The starting design is a nanobody (VHH) directed at a sulfotransferase domain-containing protein from Paracoccaceae.

Target sequence: MNRENCADILCIGAQKASTSWLHHVLNAHPSTYAFPNSEPVTSTTKEAHFWDWNHHRGADWYRDLLCPPEPERLSMDFTPEYSMMSDTQIEECKHLNPNARVIYVLRDPLARAISALRMHTLWRSKDKDAEQVEITFDDGFLNLIEEARIFAMSSYVANYRRWAKHYDNILVLNYEDIIADADAVIRRLYAHCGLDVDTMPQDARAEFDKRMQKRVWASVPYSVDRDVKYFLHGWLWPKRQACEKEFGIKFQEYQDVLGSGA

Starting binder sequence: EVQLLESGGGEVQPGGSLRLSCAASGFSIRDNIMSWYRQAPGKQREWVSTIAGENVKIYAESVKGRFTISRDNAKNTLYLQMSSLRAEDTAVYYCAARVYNEETLEYTKYWGQGTLVTVKP

Co-folded model of the target and the binder:
Amino acid sequence: MNRENCADILCIGAQKASTSWLHHVLNAHPSTYAFPNSEPVTSTTKEAHFWDWNHHRGADWYRDLLCPPEPERLSMDFTPEYSMMSDTQIEECKHLNPNARVIYVLRDPLARAISALRMHTLWRSKDKDAEQVEITFDDGFLNLIEEARIFAMSSYVANYRRWAKHYDNILVLNYEDIIADADAVIRRLYAHCGLDVDTMPQDARAEFDKRMQKRVWASVPYSVDRDVKYFLHGWLWPKRQACEKEFGIKFQEYQDVLGSGA
Amino acid sequence: EVQLLESGGGEVQPGGSLRLSCAASGFSIRDNIMSWYRQAPGKQREWVSTIAGENVKIYAESVKGRFTISRDNAKNTLYLQMSSLRAEDTAVYYCAARVYNEETLEYTKYWGQGTLVTVKP
């Protein structure tokens, strides 16, 4: 058990940017490993939550969780909250995962924020009807933004630069590119992880093809209250501009969301 | 280091007007979320109005059309223009700031000491 990394593949965010689907398609490759679901300790088979929920369990717990049965398999941790980790937490991550392949999936910050607010509102509601979620601007909304760290998760440039001090080769993906051409994005993801879509055994390739057909992404309620939309715009517009300048990315979703319901 | 200092409270007749000010220091009000809250005797503190971003202004229903939030970024000062005042507007009014630090990703709420507004019958 002389593994260099606890996690060989780290996706650090963003929440509501299709990281679950990317994990699912990546895990079609037989050389990858997704740890088993251990509810309530980990909420899924992709999110270890070591630096937010489970840090008290210690590094040996993290190492054991991520240890594949075959030591050559690439172990994965896709925890979107990791993008917001402090320099000290990332330094510990670098010690545990010195050669991890880091992935950061970006989505239009306005669309992502609305999608995240909807999700967090549903979590707190006794009624679980997603189409009936109403987001109104009041003090509860302002508290939710703080509690769910909506703006911190959307601070892509600051988050990226903090991680880039420790990791040289972070793959930055655009959610809108996934929507436009999922095959191209998945091939970039596979190559980043040292994997090749075209060399998979026949049964793994069939499973991969099946997963590629079943895309899952968060819906954005474009009928969000106008006051909420323009409040978010006022805060997120500079973050969008900084991100487009830093990464050369264009976010079409921003204009679509801002213009909806007008 | 962060400070919020309210002024402009006082006594006023029903239907009257007052202008509250909140001088901020230690951060830029332009880049942060600025709010007014109020607390009437025996009641919970309630949100009144918020200004943020590129001059987005939002009001509680109870004050909409009567109160106007504004800011002067050069003076780093938040304002609340109150008009058509009613007895139920009697409260201590608090300036609040939600200050976001991009380096720490921490979001800190700061409160002023408050200024009393009394609307006499």
């Amino acid at each position: 058990m002389n593994r260099e990394n606890c996690a060989d593949i780290l996706c650090i965010g963003a929440q509501k940017a299709s990281t679950s689907w990317l994990h699912h398609v990546l895990n079609a490759h037989p050389s990858t490993y997704a740890f088993p679901n251990s509810e309530p300790v980990t909420s899924t088979t992709k999110e270890a939550h070591f630096w937010d929920w489970n840090h008290h369990r210690g590094a040996d717990w993290y190492r054991d969780l991520l240890c594949p049965p075959e030591p050559e398999r690439l172990s994965m941790d896709f925890t979107p909250e990791y993008s917001m980790m402090s320099d000290t937490q990332i330094e510990e991550c670098k010690h545990l995962n010195p050669n991890a392949r880091v992935i950061y999936v970006l989505r239009d910050p306005l669309a992502r924020a609305i999608s995240a607010l909807r999700m967090h509102t549903l979590w707190r509601s006794k009624d679980k009807d997603a189409e009936q979620v109403e987001i109104t601007f009041d003090d509860g909304f302002l508290n939710l933004i703080e509690e769910a760290r909506i703006f911190a998760m959307s601070s892509y440039v600051a988050n990226y630069r903090r991680w880039a001090k420790h990791y040289d080769n972070i793959l930055v993906l655009n959610y809108e590119d996934i929507i436009a051409d999922a095959d191209a994005v998945i091939r970039r993801l596979y190559a980043h992880c040292g994997l090749d879509v075209d060399t998979m055994p026949q049964d793994a390739r069939a499973e991969f093809d099946k997963r590629m057909q079943k895309r899952v992404w968060a819906s954005v309620p474009y009928s969000v209250d106008r006051d909420v939309k323009y409040f978010l715009h006022g805060w997120l517009w500079p973050k969008r501009q900084a991100c487009e300048k830093e990464f050369g990315i264009k976010f079409q979703e921003y204009q679509d969301v801002l213009g909806s319901g007008a | 280091e962060v400070q919020l200092l309210e002024s402009g409270g006082g006594e006023v007749q029903p239907g009257g007007s007052l202008r509250l000010s909140c001088a901020a220091s230690g951060f830029s009000i332009r880049d942060n979320i600025m709010s007014w809250y109020r607390q009437a005797p025996g009641k919970q503190r309630e949100w009144v109005s918020t200004i943020a971003g590129e001059n987005v202004k939002i009001y509680a229903e109870s004050v909409k059309g009567r109160f106007t939030i504004s800011r002067d970024n050069a003076k780093n000062t938040l304002y609340l223009q109150m008009s058509s005042l009613r007895a139920e507007d009697t409260a201590v009014y608090y300036c609040a700031a939600r200050v976001y630090n991009e380096e720490t990703l921490e979001y800190t709420k700061y409160w002023g000491q408050g200024t009393l507004v009394t609307v006499k019958p």

All complexes are modeled and all binding outcomes are predictions, not measurements. Residues are numbered sequentially along each chain, not by an antibody scheme.

The binder sits on a largely helical surface. Its I33 in CDR1 and T50, A52, V56 and I58 in CDR2 cover an aromatic patch formed by target F137, Y230, F231 and W235. Framework residues Y37 and W47 join R98 of CDR3 around target D139. Further along CDR3, Y100 hydrogen-bonds to target S155, while L105 rests against target M84, A152 and R162. Each variant is compared with the parent sequence, meaning the best design so far.

## Variant 1: D31I/I33Y/G53W/L105W

If D31I/I33Y/G53W/L105W is introduced, the parent sequence is predicted to remain the better binder. The variant cannot be placed reliably, so its contacts are unknown. Larger aromatics replace binder I33 and L105, both already packed against the target, and G53, which grazes target G234 and W235. Crowding is plausible, but no single substitution can be blamed.

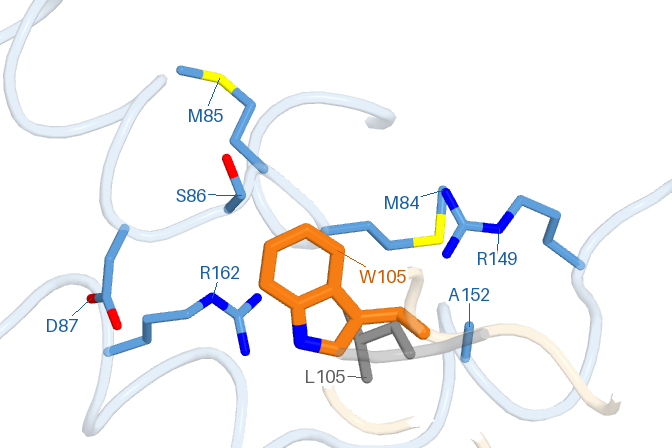
L105W overlaid on the earlier pose near target M84, R149, A152 and R162, with the old side chain gray, the new one orange and target residues blue. Throughout, dashed lines are the polar contacts of just the one model drawn; the text counts only contacts that most of the models share.

## Variant 2: I58L

Modeling suggests that with I58L the binder retains about the same affinity. Leucine, like isoleucine, lies against target F137, D227 and F231, so this CDR2 site appears tolerant of a change in branching. The parent sequence is kept.

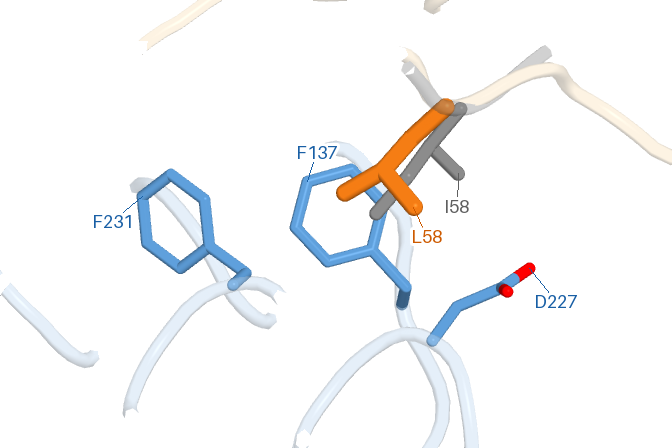
I58L beside target F137, D227 and F231.

## Variant 3: E106D

E106D is predicted to be unfavorable for binding and is not kept. In CDR3, E106 only brushes target R149, and aspartate holds the same charge on a shorter side chain. No dependable pose emerges, leaving the loss unexplained.

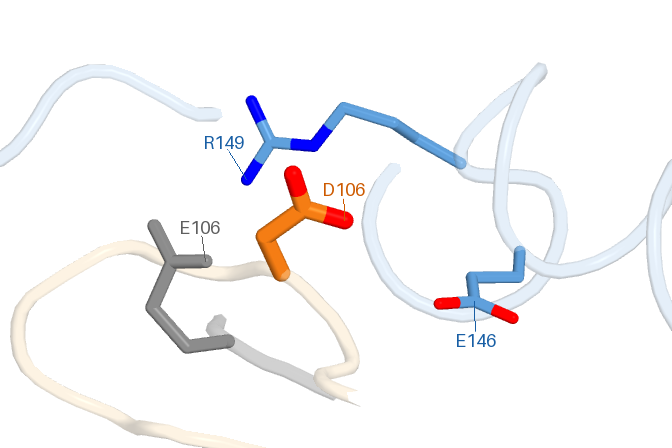
E106D near target E146 and R149.

## Variant 4: D31F/T50M/Y100L/E103Q

If D31F/T50M/Y100L/E103Q is made, the parent sequence is expected to be by far the better binder. Y100L removes the hydroxyl available to target S155, and T50M puts a longer side chain where threonine meets target F137. Binder D31 and E103 have little or no contact beforehand. The variant's placement is uncertain, and the effects cannot be separated.

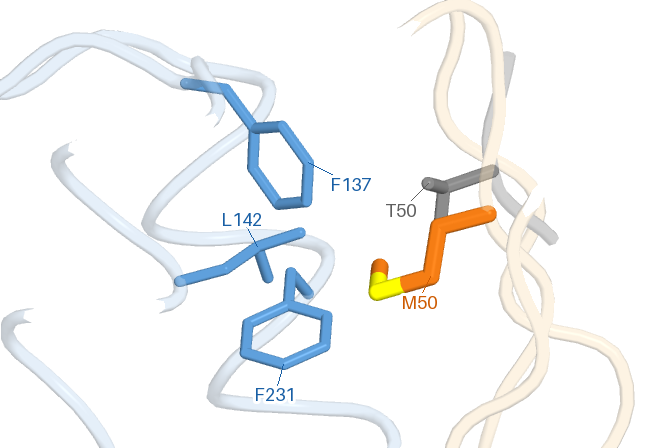
T50M with target F137, L142 and F231.

## Variant 5: Y107L

Upon Y107L, the binder gains predicted affinity. The CDR3 tyrosine hardly reaches target E146, whereas leucine settles against both E146 and F151. Binder I33 and Y100 also gain contact with target F151, suggesting that the smaller side chain lets neighboring residues close around this ring. Y107L is carried forward.

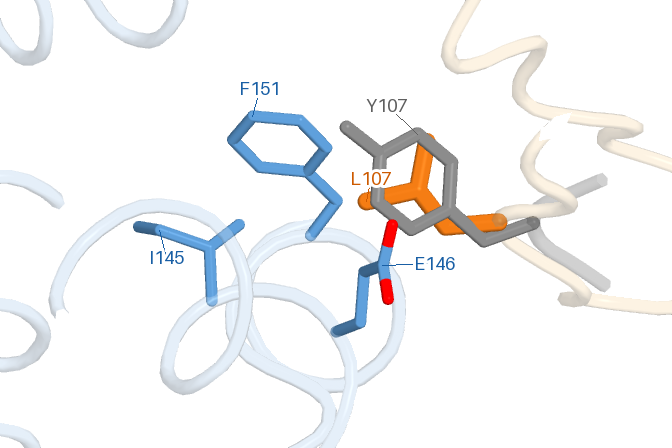
Y107L with target I145, E146 and F151.

## Variant 6: D31I/S35R/L105V/L107F

D31I/S35R/L105V/L107F is computed to be unfavorable for binding and is dropped. Binder R35 forms a salt bridge to target D139 and a hydrogen bond to N143, while binder F107 adds contact with target W235. However, the pose moves, binder Y37 loses its hydrogen bond to target D139, and binder V105 trades target M84 for A152. Binder position 31 stays peripheral. The new interactions may come at the expense of established ones.

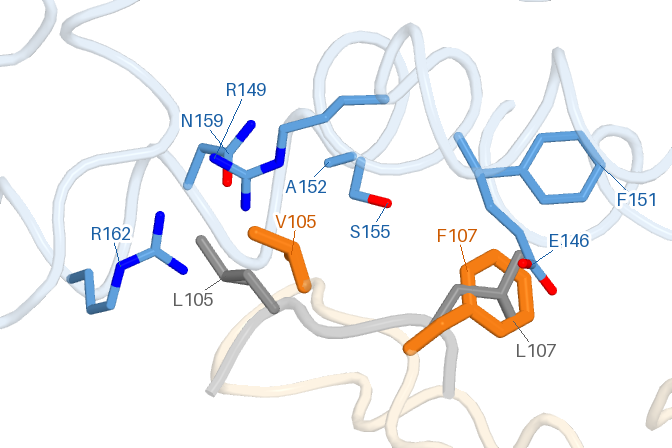
L105V and L107F near target E146, R149, F151 and A152.

## Variant 7: E54I

With E54I, the variant is predicted to outperform the parent sequence by a wide margin. The CDR2 glutamate has no lasting contact, but isoleucine lies against target G234 and W237, and its backbone hydrogen-bonds to that of G234. Binder V56 also reaches target G234, although binder Y100 loses its bond to target S155.

A hydrophobic side chain probably helps seat the loop where the target's glycine leaves the helix backbone accessible. E54I joins the parent sequence.

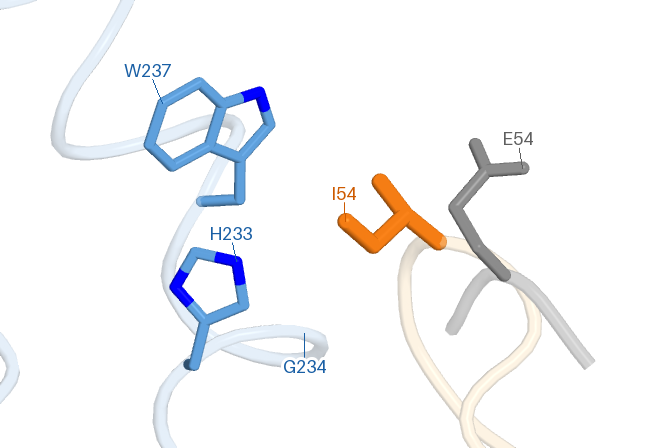
E54I beside target H233, G234 and W237.

## Variant 8: S35W/V56I/R98V/L105Q

Modeling suggests that S35W/V56I/R98V/L105Q costs the binder much of its affinity. R98V removes salt bridges to target D139 and E146 and a hydrogen bond to N143. The binder repositions, its Y37 leaves target D139, and its I56 moves off target Y230 and G234. Binder W35 and Q105 form hydrogen bonds to the target backbone at F137 and M84, respectively. Dismantling the polar network at target D139 is a likely cause, though it is not isolated here.

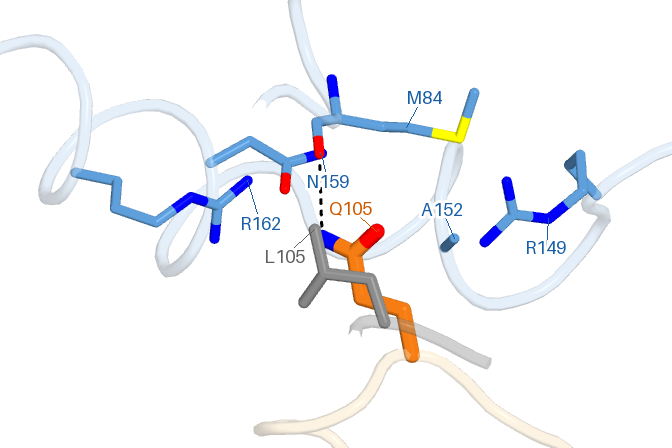
L105Q near target M84, R149, A152 and R162.

## Variant 9: Y100R

Y100R is predicted to be strongly unfavorable for binding. In the parent sequence, this CDR3 tyrosine now covers target F151 and A152. Arginine turns instead to target W235, and the salt bridge from binder K64 to target D227 disappears. A flexible, charged side chain seems a poor replacement for a ring on this nonpolar surface.

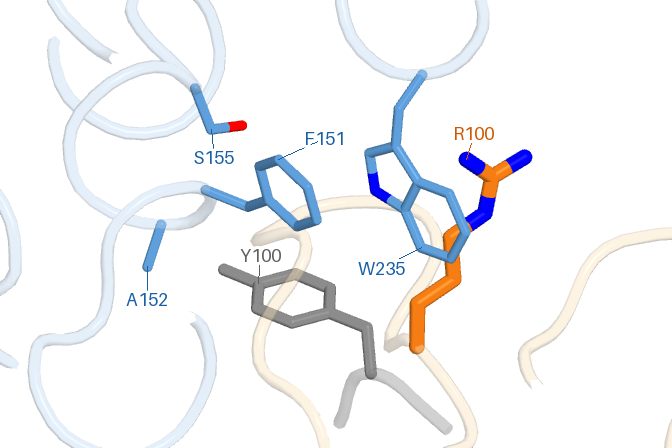
Y100R with target F151, A152, S155 and W235.

## Variant 10: V56L

If V56L is made, the parent sequence is expected to remain the better binder. Valine contacts target Y230, F231 and G234, while leucine meets F137, D227 and F231 in an altered pose. Binder I54 loses its backbone bond to target G234, and binder W47 and T50 leave target F137. Isoleucine makes the same switch of partners in variant 8, suggesting that an extra carbon is hard to accommodate here.

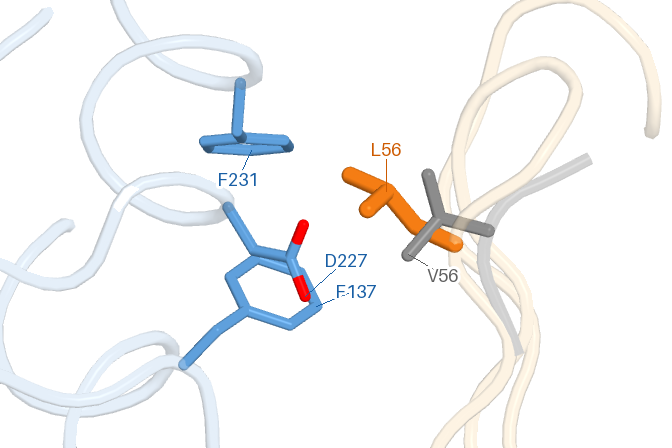
V56L near target F137, D227 and F231, with the old binder overlaid on the new pose.

## Variant 11: G53A

Upon G53A, the modeled affinity falls sharply. Glycine only skims target G234 and W235, whereas alanine presses against G234. Next door, binder I54 loses both its backbone bond to target G234 and its contact with W237. The added methyl group probably holds CDR2 away from the helix, and new hydrogen bonds from binder Y100 do not compensate.

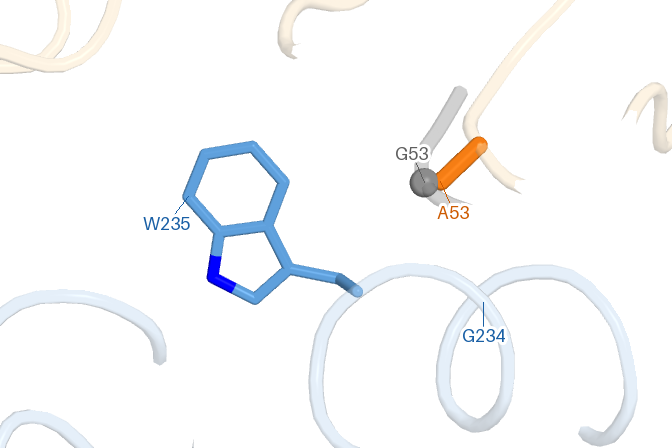
G53A beside target G234 and W235.

## Variant 12: R30E/I58V/L105K/E106R

R30E/I58V/L105K/E106R is predicted to be favorable for binding, and all four substitutions are carried forward. Where binder E106 made only glancing contact, R106 lies along target E146 and R149 and forms a salt bridge with E146. The backbone of binder L107 also gains a hydrogen bond to that glutamate.

Binder K105 preserves the contact with target M84 and the backbone bond to R149. Binder V58 gives up target Y230, and binder position 30 remains out of contact. Closer engagement of target E146 may outweigh placing positive charges near target R149 and R162, but no substitution can be credited alone.

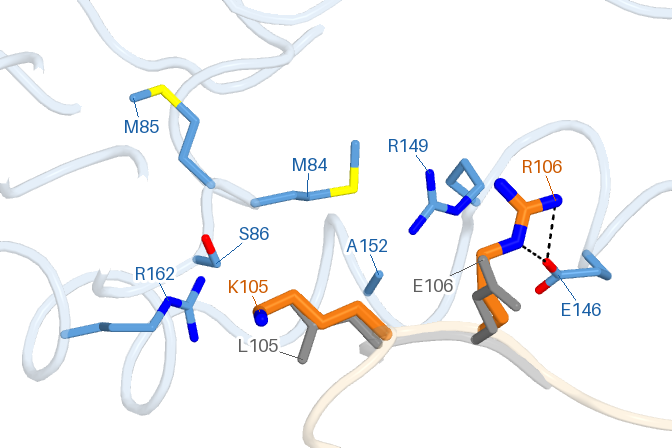
L105K and E106R with target M84, E146, R149 and R162.

## Variant 13: R106H

With R106H, the variant is expected to roughly match the parent sequence, which is kept. Histidine stays against target E146 and R149 and hydrogen-bonds to both. Losing the salt bridge may be offset by these bonds and by less repulsion from target R149.

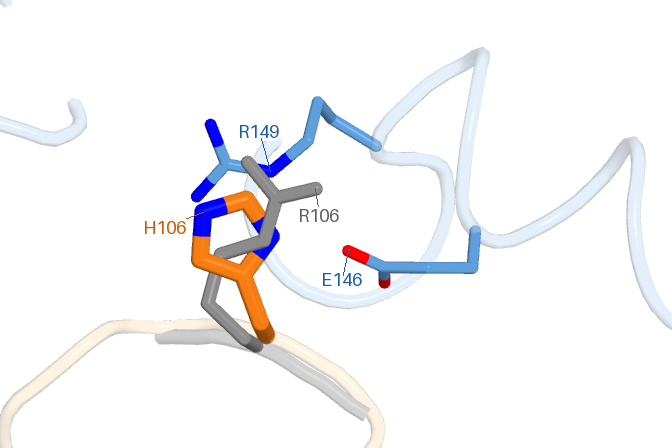
R106H beside target E146 and R149.

## Variant 14: V58I

Modeling suggests that the reversion V58I leaves affinity essentially unchanged. Both side chains contact target F137, D227 and F231, implying that I58V contributes little to the gain in variant 12. Valine stays.

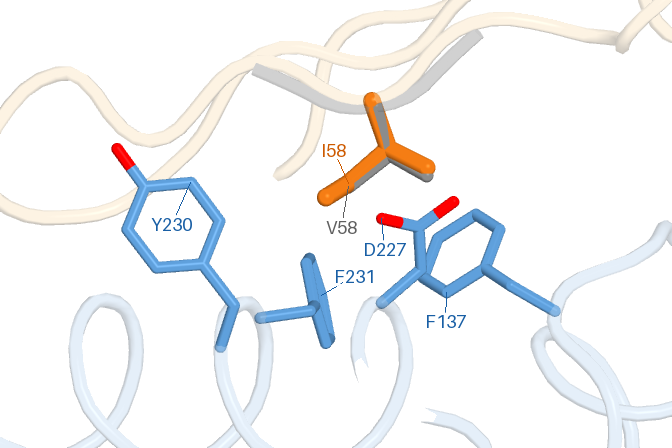
V58I with target F137, D227, Y230 and F231.

## Variant 15: K109N

K109N is computed to be highly unfavorable for binding. The CDR3 lysine lightly touches target D139 and N143, and asparagine keeps only the marginal contact with N143. Longer-range attraction to the acidic surface may be lost, but the contacts do not explain so large an effect.

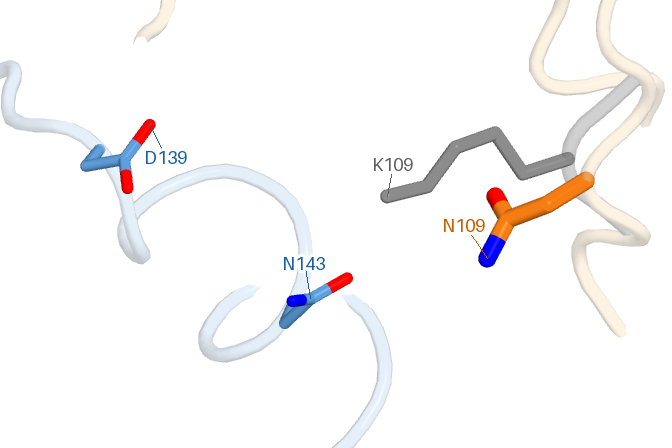
K109N near target D139 and N143.

## Variant 16: I29V

If I29V is made, the variant is predicted to bind about as well as the parent sequence. Neither side chain at this CDR1 position holds a contact with the target. Binder W47 gains contact with target D138 without evident benefit, and the substitution is not kept.

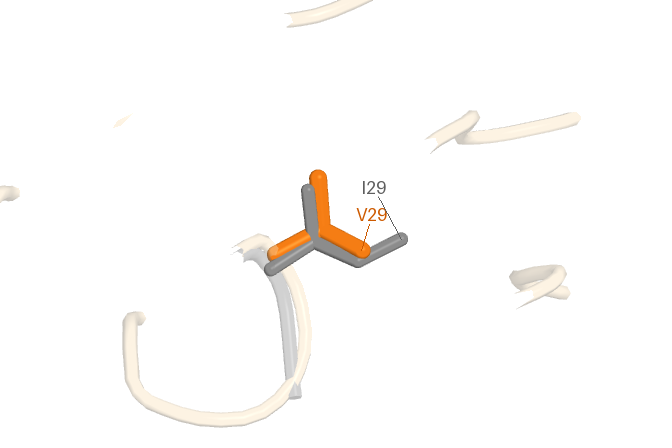
I29V, with no target residue close enough to be drawn.

## Final design and target preferences

The best design is variant 12, which carries R30E/E54I/I58V/L105K/E106R/Y107L relative to the start. Its interface is modeled with confidence, and it is predicted to bind far better than the starting design.

Final binder sequence: EVQLLESGGGEVQPGGSLRLSCAASGFSIEDNIMSWYRQAPGKQREWVSTIAGINVKVYAESVKGRFTISRDNAKNTLYLQMSSLRAEDTAVYYCAARVYNEETKRLTKYWGQGTLVTVKP

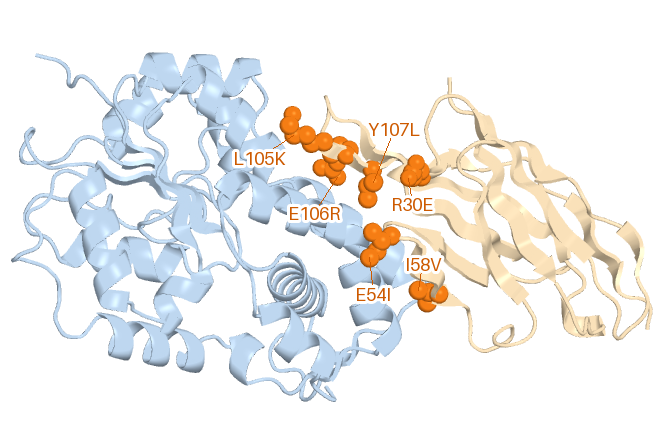
The final complex, with the target pale blue, the binder pale orange and side chains that differ from the start as orange spheres.

The predictions favor a compact, hydrophobic CDR2 against the target helix bearing F231, G234 and W237. That means glycine at binder position 53, isoleucine at 54 and valine at 56, while 58 accepts valine, isoleucine or leucine. In CDR3, they favor tyrosine at 100 over target F151 and A152, leucine at 107, and arginine or histidine at 106 to engage target E146. Binder position 105 bonds to target R149 through its backbone, and its side-chain preference is unresolved.

Around target D139, the predictions favor keeping binder Y37, R98 and K109, although only K109 is tested alone. They disfavor added bulk at binder positions 53 and 56, arginine at 100, aspartate at 106 and asparagine at 109.